The target is the Stage 0 sporulation protein A homolog from Eubacteriales.

Target sequence: MDNEKTVLIIDNGSEIIYNLKLVLWNLGCMIYESGKEDESITYIVTKKPEIIFISLDTAKTDDFALLHKIRELHDCLLIVYSNGISREELEHCINASVNEVLLNPEAQLERLRKLVSS

Starting nanobody, numbered sequentially along the chain: QVQLQESGGGLVQAGGSLRLSCAASGTTLSKRYSGWYRQAPGKEREFVATIFVLGSTFYADSVKGRFTISRDNAKNTVYLQMNSLKPEDTAVYYCAVGPELGYSGRNKWDYWGQGTQVTVSS

Folding the sequences together gives this model.
């Protein structure tokens, strides 16, 4: 489609969501955000986002069951973001077929710009 | 059909360096996460390094600071630069690739290479 990407951000209140939203807004994305599983599923089904960002803390919900559920429902670019990640957490992300683990997303403007432009 | 072909293994003295290559055919590495695993005799296969689609890299604690994973999208090849090698690094090294971008994968790692031997002598 055109250069405007539809993005869903799933975040139950992390500090870094504001900076991520600002970056994506400046890049011209259509942004939906959710902090709850039911609302997230509704957005996935109704908006069919091209990119899903999910905070690590939210992805860990129910021993990563939420992350797996999101992947099962929707084939898209799935990105977990955080300011840090353990080896065990990284393995869970790989097990859920996460496409990218993005640390400190506010410092990753060029990577985010390339992602949106593609 | 997807094939991963490792190369660059061999015998090296402790403190030395090697660069492993994993050339892919039948798929595009820029759309998949890639990684390296290793297996020493009598031990389980263990994680070494991963590079994600946008280039984020992660390492096992035992190799952090000594090994560097990279990808050359034009050559469809992922590399493992191994510096300051130790006898404990002796193993068969395997490259692996995950599912294609935007698809739920069948497994964590869709394809594996055949492995290349690295032997570090003291």

All structures here are computed, and each change in binding is a model's prediction rather than a measurement.

Problem: Each trial alters the template, meaning the best nanobody so far. In CDR2, S56 hydrogen-bonds to the target's E100, R111 and V101 backbone. What does the replacement S56F do?

Solution: It is predicted to weaken binding, so the template stays. The model cannot place this variant reliably. A bulky ring without a hydroxyl probably suits this polar spot poorly.

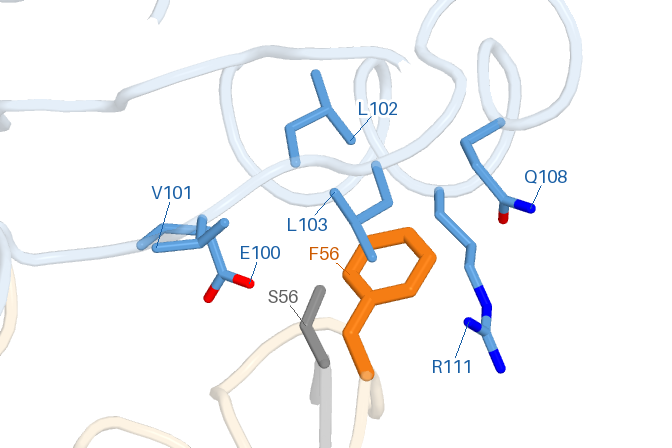
S56F is shown near target E100, V101 and R111, with the old side chain gray, the new one orange and target residues blue. These views use one predicted model apiece and draw its polar contacts as dashes; only those that persist from model to model count as bonds in the text.

Problem: Y33 in CDR1 lies against target I94 and hydrogen-bonds to its backbone, while V53 in CDR2 touches target N99 and pairs with it backbone to backbone. How does Y33R/V53W fare?

Solution: The pair outperforms in silico and becomes the template. R33 still touches I94, without the hydrogen bond. W53 reaches target L77, L115 and S118, and its backbone now bonds to E100. Covering those leucines with a large ring plausibly helps, though neither replacement is tested alone.

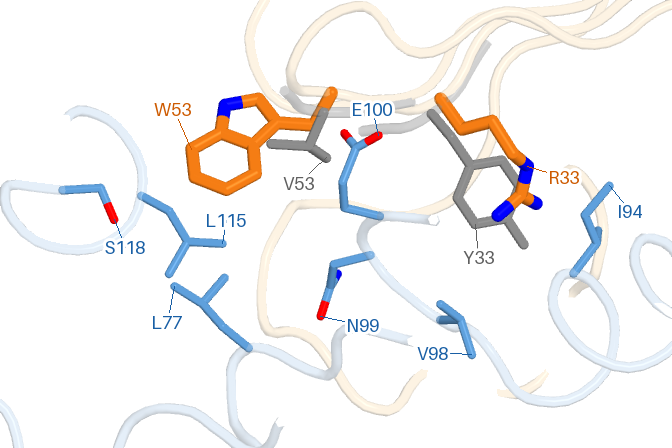
V53W and Y33R are shown with target L77, I94, N99, L115 and S118.

Problem: L54 in CDR2 touches target E100, R111, K114 and L115. S104 in CDR3 touches target R71 and D75, with a backbone hydrogen bond to D75. What follows from L54A/S104R?

Solution: Predicted binding is about the same, and neither is kept. A54 retains the backbone bonds to E100 and R111 but packs less widely. R104 forms a salt bridge with D75 and reaches E72. A loss and a gain may cancel, or both may matter little.

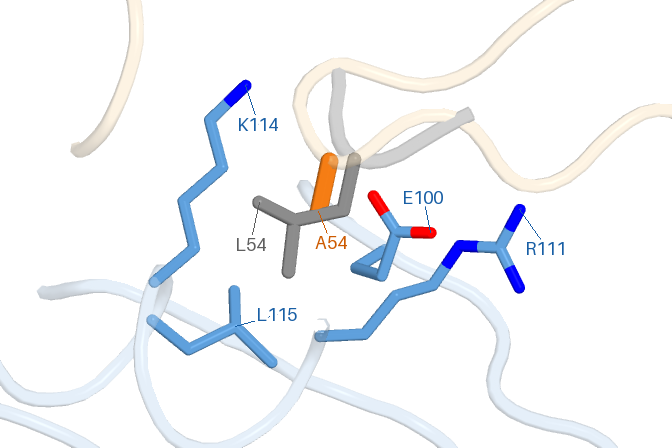
L54A is shown with target E100, R111, K114 and L115.

Problem: G55 in CDR2 hydrogen-bonds through its backbone to target R111. What is the effect of G55E?

Solution: This replacement is predicted to strengthen binding and joins the template. The backbone bond persists and no salt bridge appears, so the contacts do not explain the gain. A negative charge may simply be welcome near the positive R111.

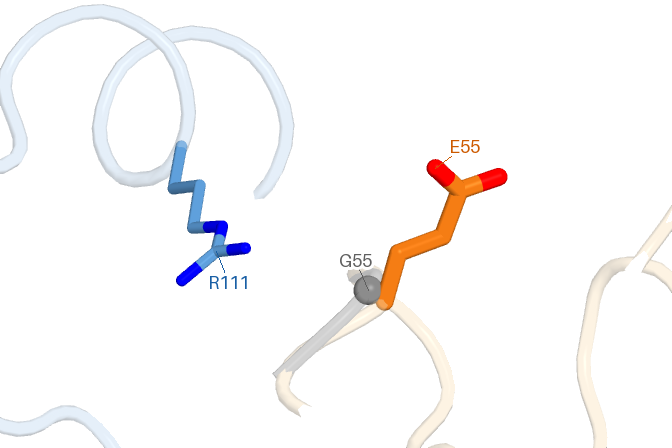
G55E is shown beside target R111.

Problem: L101 in CDR3 rests on target L77 and N99. How does L101F compare?

Solution: It underperforms in silico and is dropped. F101 keeps only L77, and backbone bonds vanish between nanobody W53 and target E100 and between nanobody G102 and target C76. The larger ring may push neighboring loops out of position.

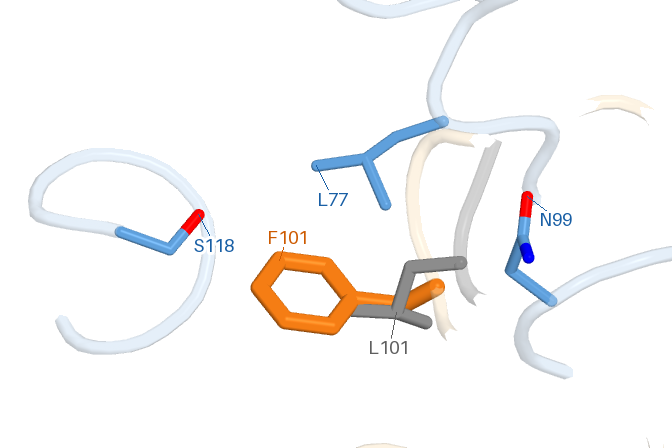
L101F is shown with target L77, N99 and S118.

Problem: T50 in CDR2 grazes target L90, while S104 touches target R71 and hydrogen-bonds to D75. What happens with T50I/S104R?

Solution: Stronger binding is predicted, and both enter the template. I50 packs against target I94, and R104 lies along E72, H74 and D75, forming a salt bridge with D75. Nanobody R33 also gains bonds to the target backbone at I94 and V98. Both new side chains seem to match their surroundings, one nonpolar and one acidic, but the credit cannot be divided.

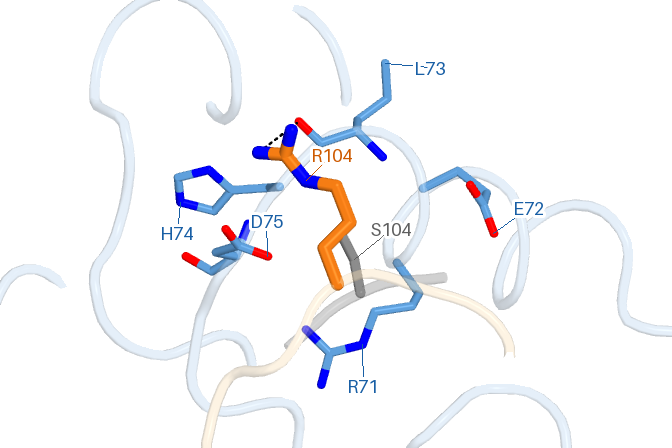
S104R is shown with target R71, E72, H74 and D75.

Problem: L54 sits against target E100, R111, K114 and L115, with backbone bonds to E100 and R111. What does L54Y do?

Solution: The variant is predicted to bind more weakly and is set aside. Y54 keeps those contacts and hydrogen-bonds to target S118, but nanobody W53 loses L115 and S118. The rings may compete for space, although that alone need not account for the decline.

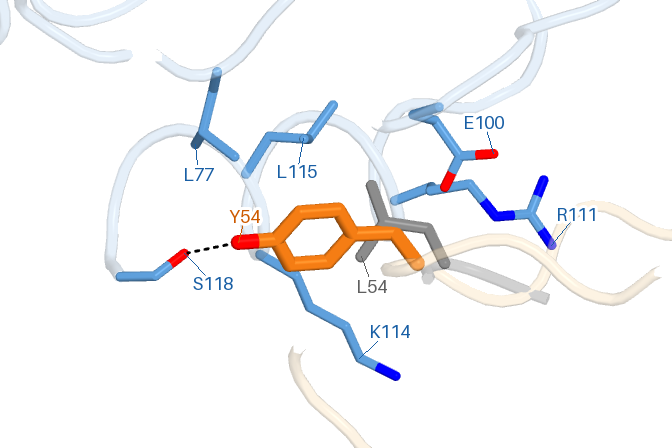
L54Y is shown with target E100, R111, K114, L115 and S118.

Problem: S56 hydrogen-bonds to target E100, R111 and V101, and the backbone of G105 in CDR3 bonds to target S97. How does S56R/G105Y fare?

Solution: It underperforms badly in silico, leaving the template unchanged. R56 gives up the hydrogen bonds, touches target L103 and brings positive charge close to R111. Y105 finds no lasting partner. Either could be responsible, but together with S56F this suggests that position 56 needs a small polar residue.

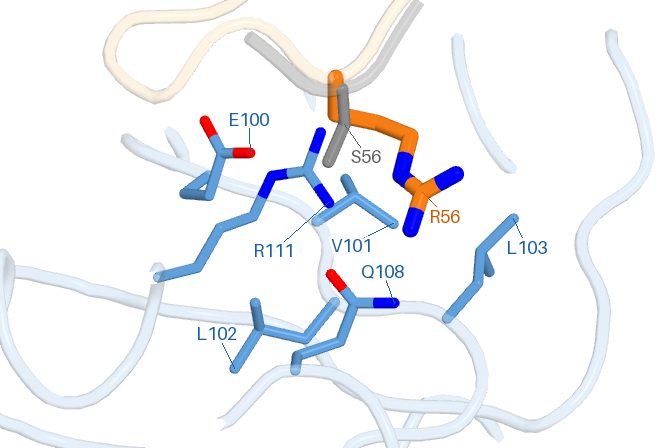
S56R is shown with target E100, V101, L103 and R111.

Problem: G102 in CDR3 pairs backbone to backbone with target C76. What comes of G102R?

Solution: Predicted binding hardly moves, so glycine stays. R102 lies against target D75, C76 and L77, but the backbone pairing goes, as does nanobody R104's salt bridge with D75. New contacts seem merely to offset old ones.

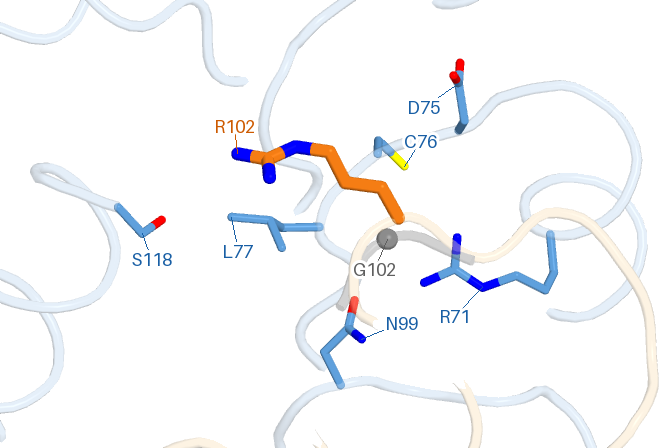
G102R is shown with target D75, C76 and L77.

Problem: In CDR2, F52 covers target L90, E100 and V101, and F58 covers target I85, L90, V101 and L103. What is the result of F52T/F58N?

Solution: The pair is predicted to weaken binding sharply and is discarded. No dependable bound arrangement emerges. Small polar side chains probably cannot cover this hydrophobic patch, though the trial does not show which ring matters more.

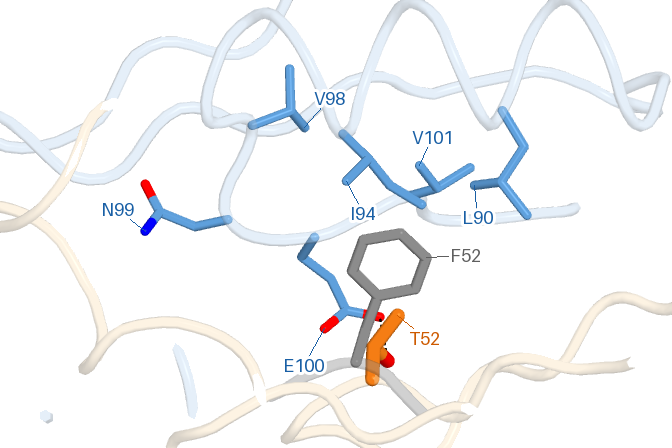
F52T is shown with target L90, I94, E100 and V101.

Problem: R33 touches target I94 and bonds to the backbone of I94 and V98, while L54 rests on target E100, R111, K114 and L115. How does R33K/L54F compare?

Solution: It runs about level with the template in silico and is not adopted. K33 only brushes the target. F54 extends to L77 and S118, while nanobody W53 loses L115 and S118. W53 lost the same contacts with L54Y, so that loss does not by itself explain the tyrosine result.

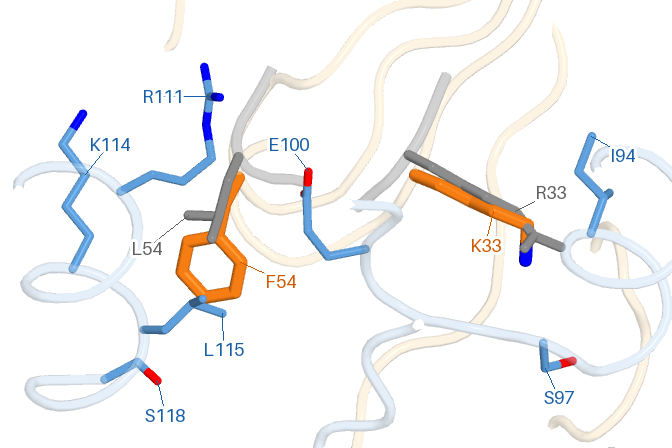
L54F and R33K are shown with target I94, S97, E100, R111, L115 and S118.

Problem: L101 touches target L77 and N99, whereas R106, also in CDR3, has no consistent target contact. What does L101A/R106K do?

Solution: These replacements are predicted to strengthen binding and are carried forward. A101 touches only N99, and K106 stays free. Nanobody N107 and K108 gain hydrogen bonds to target S97 and N95 respectively, though K108 loses its salt bridge with E91. Given the L101F result, less bulk may let the loop settle, but R106K could also contribute.

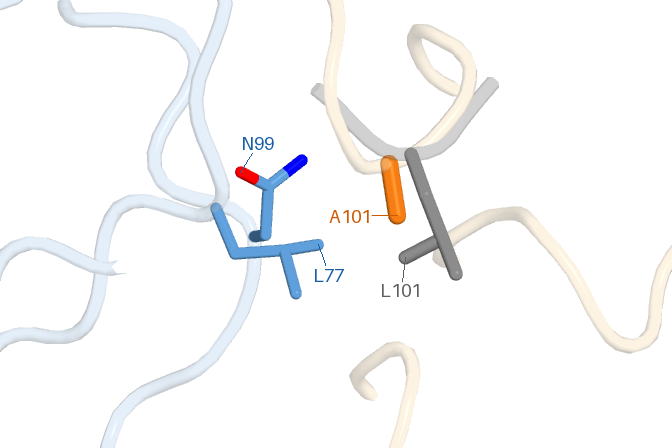
L101A is shown with target L77 and N99.

Problem: L54 now packs against target E100, R111 and L115, and Y103 in CDR3 skims target R71, D75 and C76. What follows from L54V/Y103F?

Solution: The model expects weaker binding, so the template stands. V54 keeps the leucine's contacts and adds K114, while F103 remains peripheral. Nanobody N107 loses its bond to target S97, but other bonds form, and the contacts offer no clear explanation.

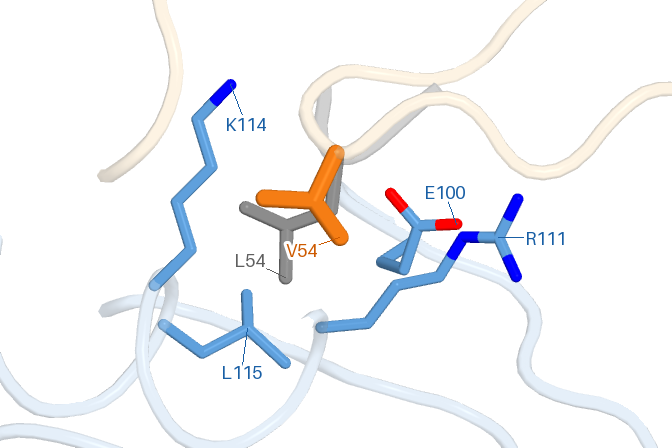
L54V is shown with target E100, R111, K114 and L115.

Problem: F58 spans target I85, L90, V101 and L103, and G102 pairs with the backbone of target C76. How does F58L/G102P fare?

Solution: It underperforms by a wide margin in silico, and neither is retained. L58 no longer reaches V101 or L103. P102 keeps the C76 pairing and touches L77, but nanobody W53 loses its backbone bond to target N99. Poorer hydrophobic coverage would fit the F52T/F58N result, though proline may also strain CDR3.

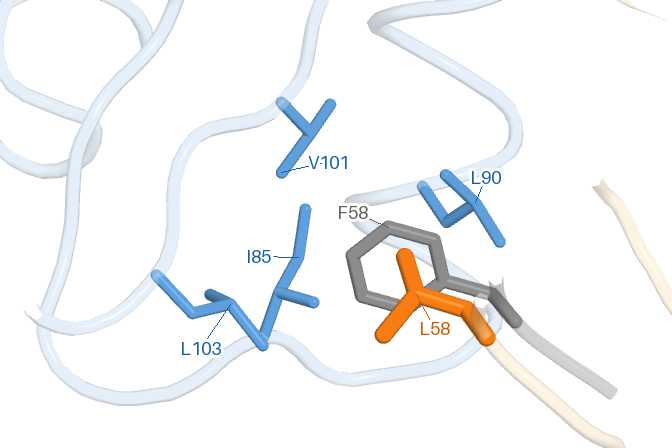
F58L is shown with target I85, L90, V101 and L103.

Problem: G102 bonds to the backbone of target C76, while G105 now only grazes target S97. What happens with G102T/G105D?

Solution: Binding is predicted to weaken, and both glycines remain. T102 keeps the C76 bond and touches L77, and the D105 backbone bonds to S97. However, nanobody A101 loses target N99, and nanobody R104 loses E72. Replacing both glycines may restrict the loop's shape, even though G102R alone was tolerated.

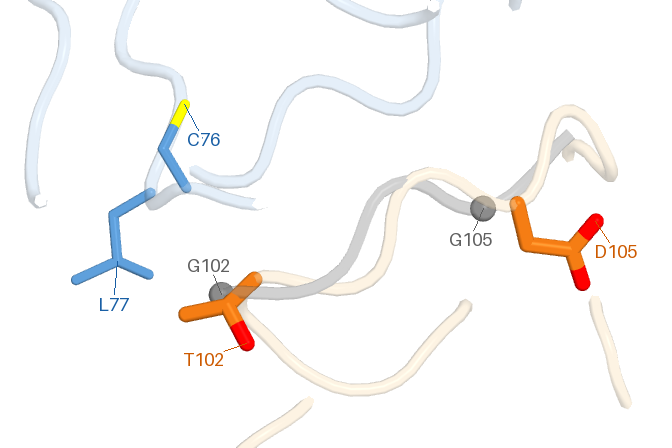
G102T and G105D are shown with target C76 and L77.

Problem: K108 in CDR3 lies against target I94 and N95 and hydrogen-bonds to N95. What is the effect of K108S?

Solution: There is little change in silico, and lysine stays. S108 touches both residues without the hydrogen bond, suggesting that this bond contributes little.

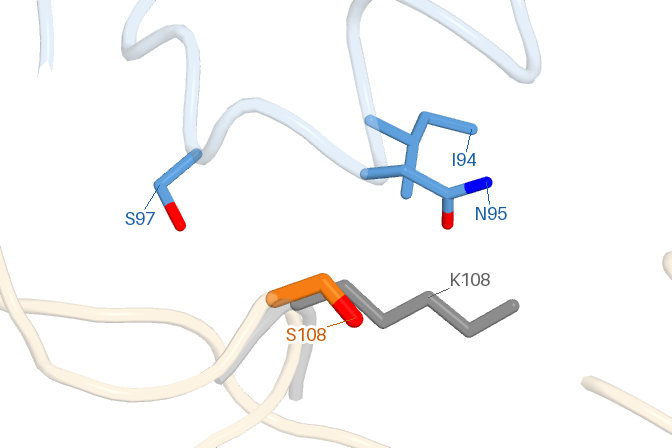
K108S is shown with target I94, N95 and S97.

Problem: I50 rests on target I94, and L54 packs against target E100, R111 and L115, with backbone bonds to E100 and R111. How does I50L/L54G compare?

Solution: Predicted binding is roughly unchanged, so the template is kept. L50 still touches I94, while G54 retains only the backbone bond to E100. Nanobody R33 loses its hydrogen bonds, and nanobody F52 gains contact with I94. As with L54A/S104R, a large side chain at 54 appears dispensable.

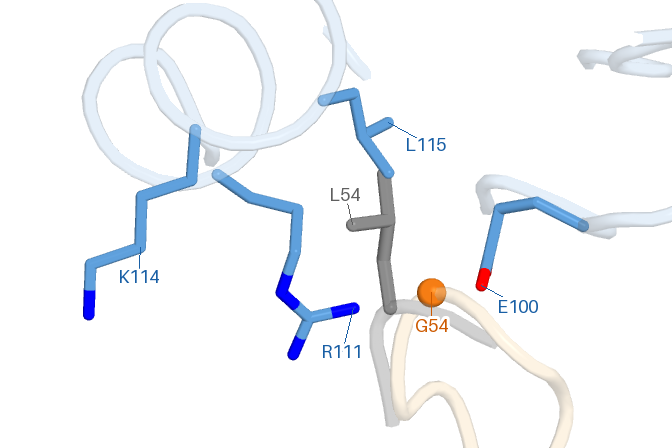
L54G is shown with target E100, R111, K114 and L115.

The best design overall carries Y33R/T50I/V53W/G55E/L101A/S104R/R106K. It far outperforms the starting nanobody in silico, and its interface is modelled with confidence.

Final sequence: QVQLQESGGGLVQAGGSLRLSCAASGTTLSKRRSGWYRQAPGKEREFVAIIFWLESTFYADSVKGRFTISRDNAKNTVYLQMNSLKPEDTAVYYCAVGPEAGYRGKNKWDYWGQGTQVTVSS

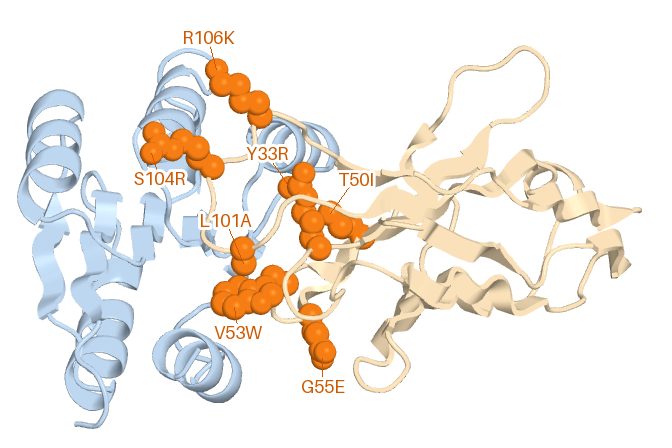
The final complex is shown with the target pale blue, the nanobody pale orange and the side chains that differ from the start as orange spheres.

The predictions favor a hydrophobic CDR2 core, with nanobody F52 and F58 covering the target's I85, L90, V101 and L103 patch, an aliphatic residue at 50 against target I94, and W53 over target L77 and L115. Beside this core, they favor a small hydrogen-bonding serine at 56 and an acidic residue at 55, near target R111. In CDR3, the preferred design combines a small residue at 101, the G102 backbone paired with target C76, and arginine at 104 facing target E72 and D75.

Nanobody positions 33 and 108 appear more forgiving. So does 54, although tyrosine there, and valine alongside Y103F, lower predicted binding. The predictions argue against bulk or positive charge at 56, a ring at 101, replacing G102 and G105 together, and above all giving up the aromatic cover at 52 and 58.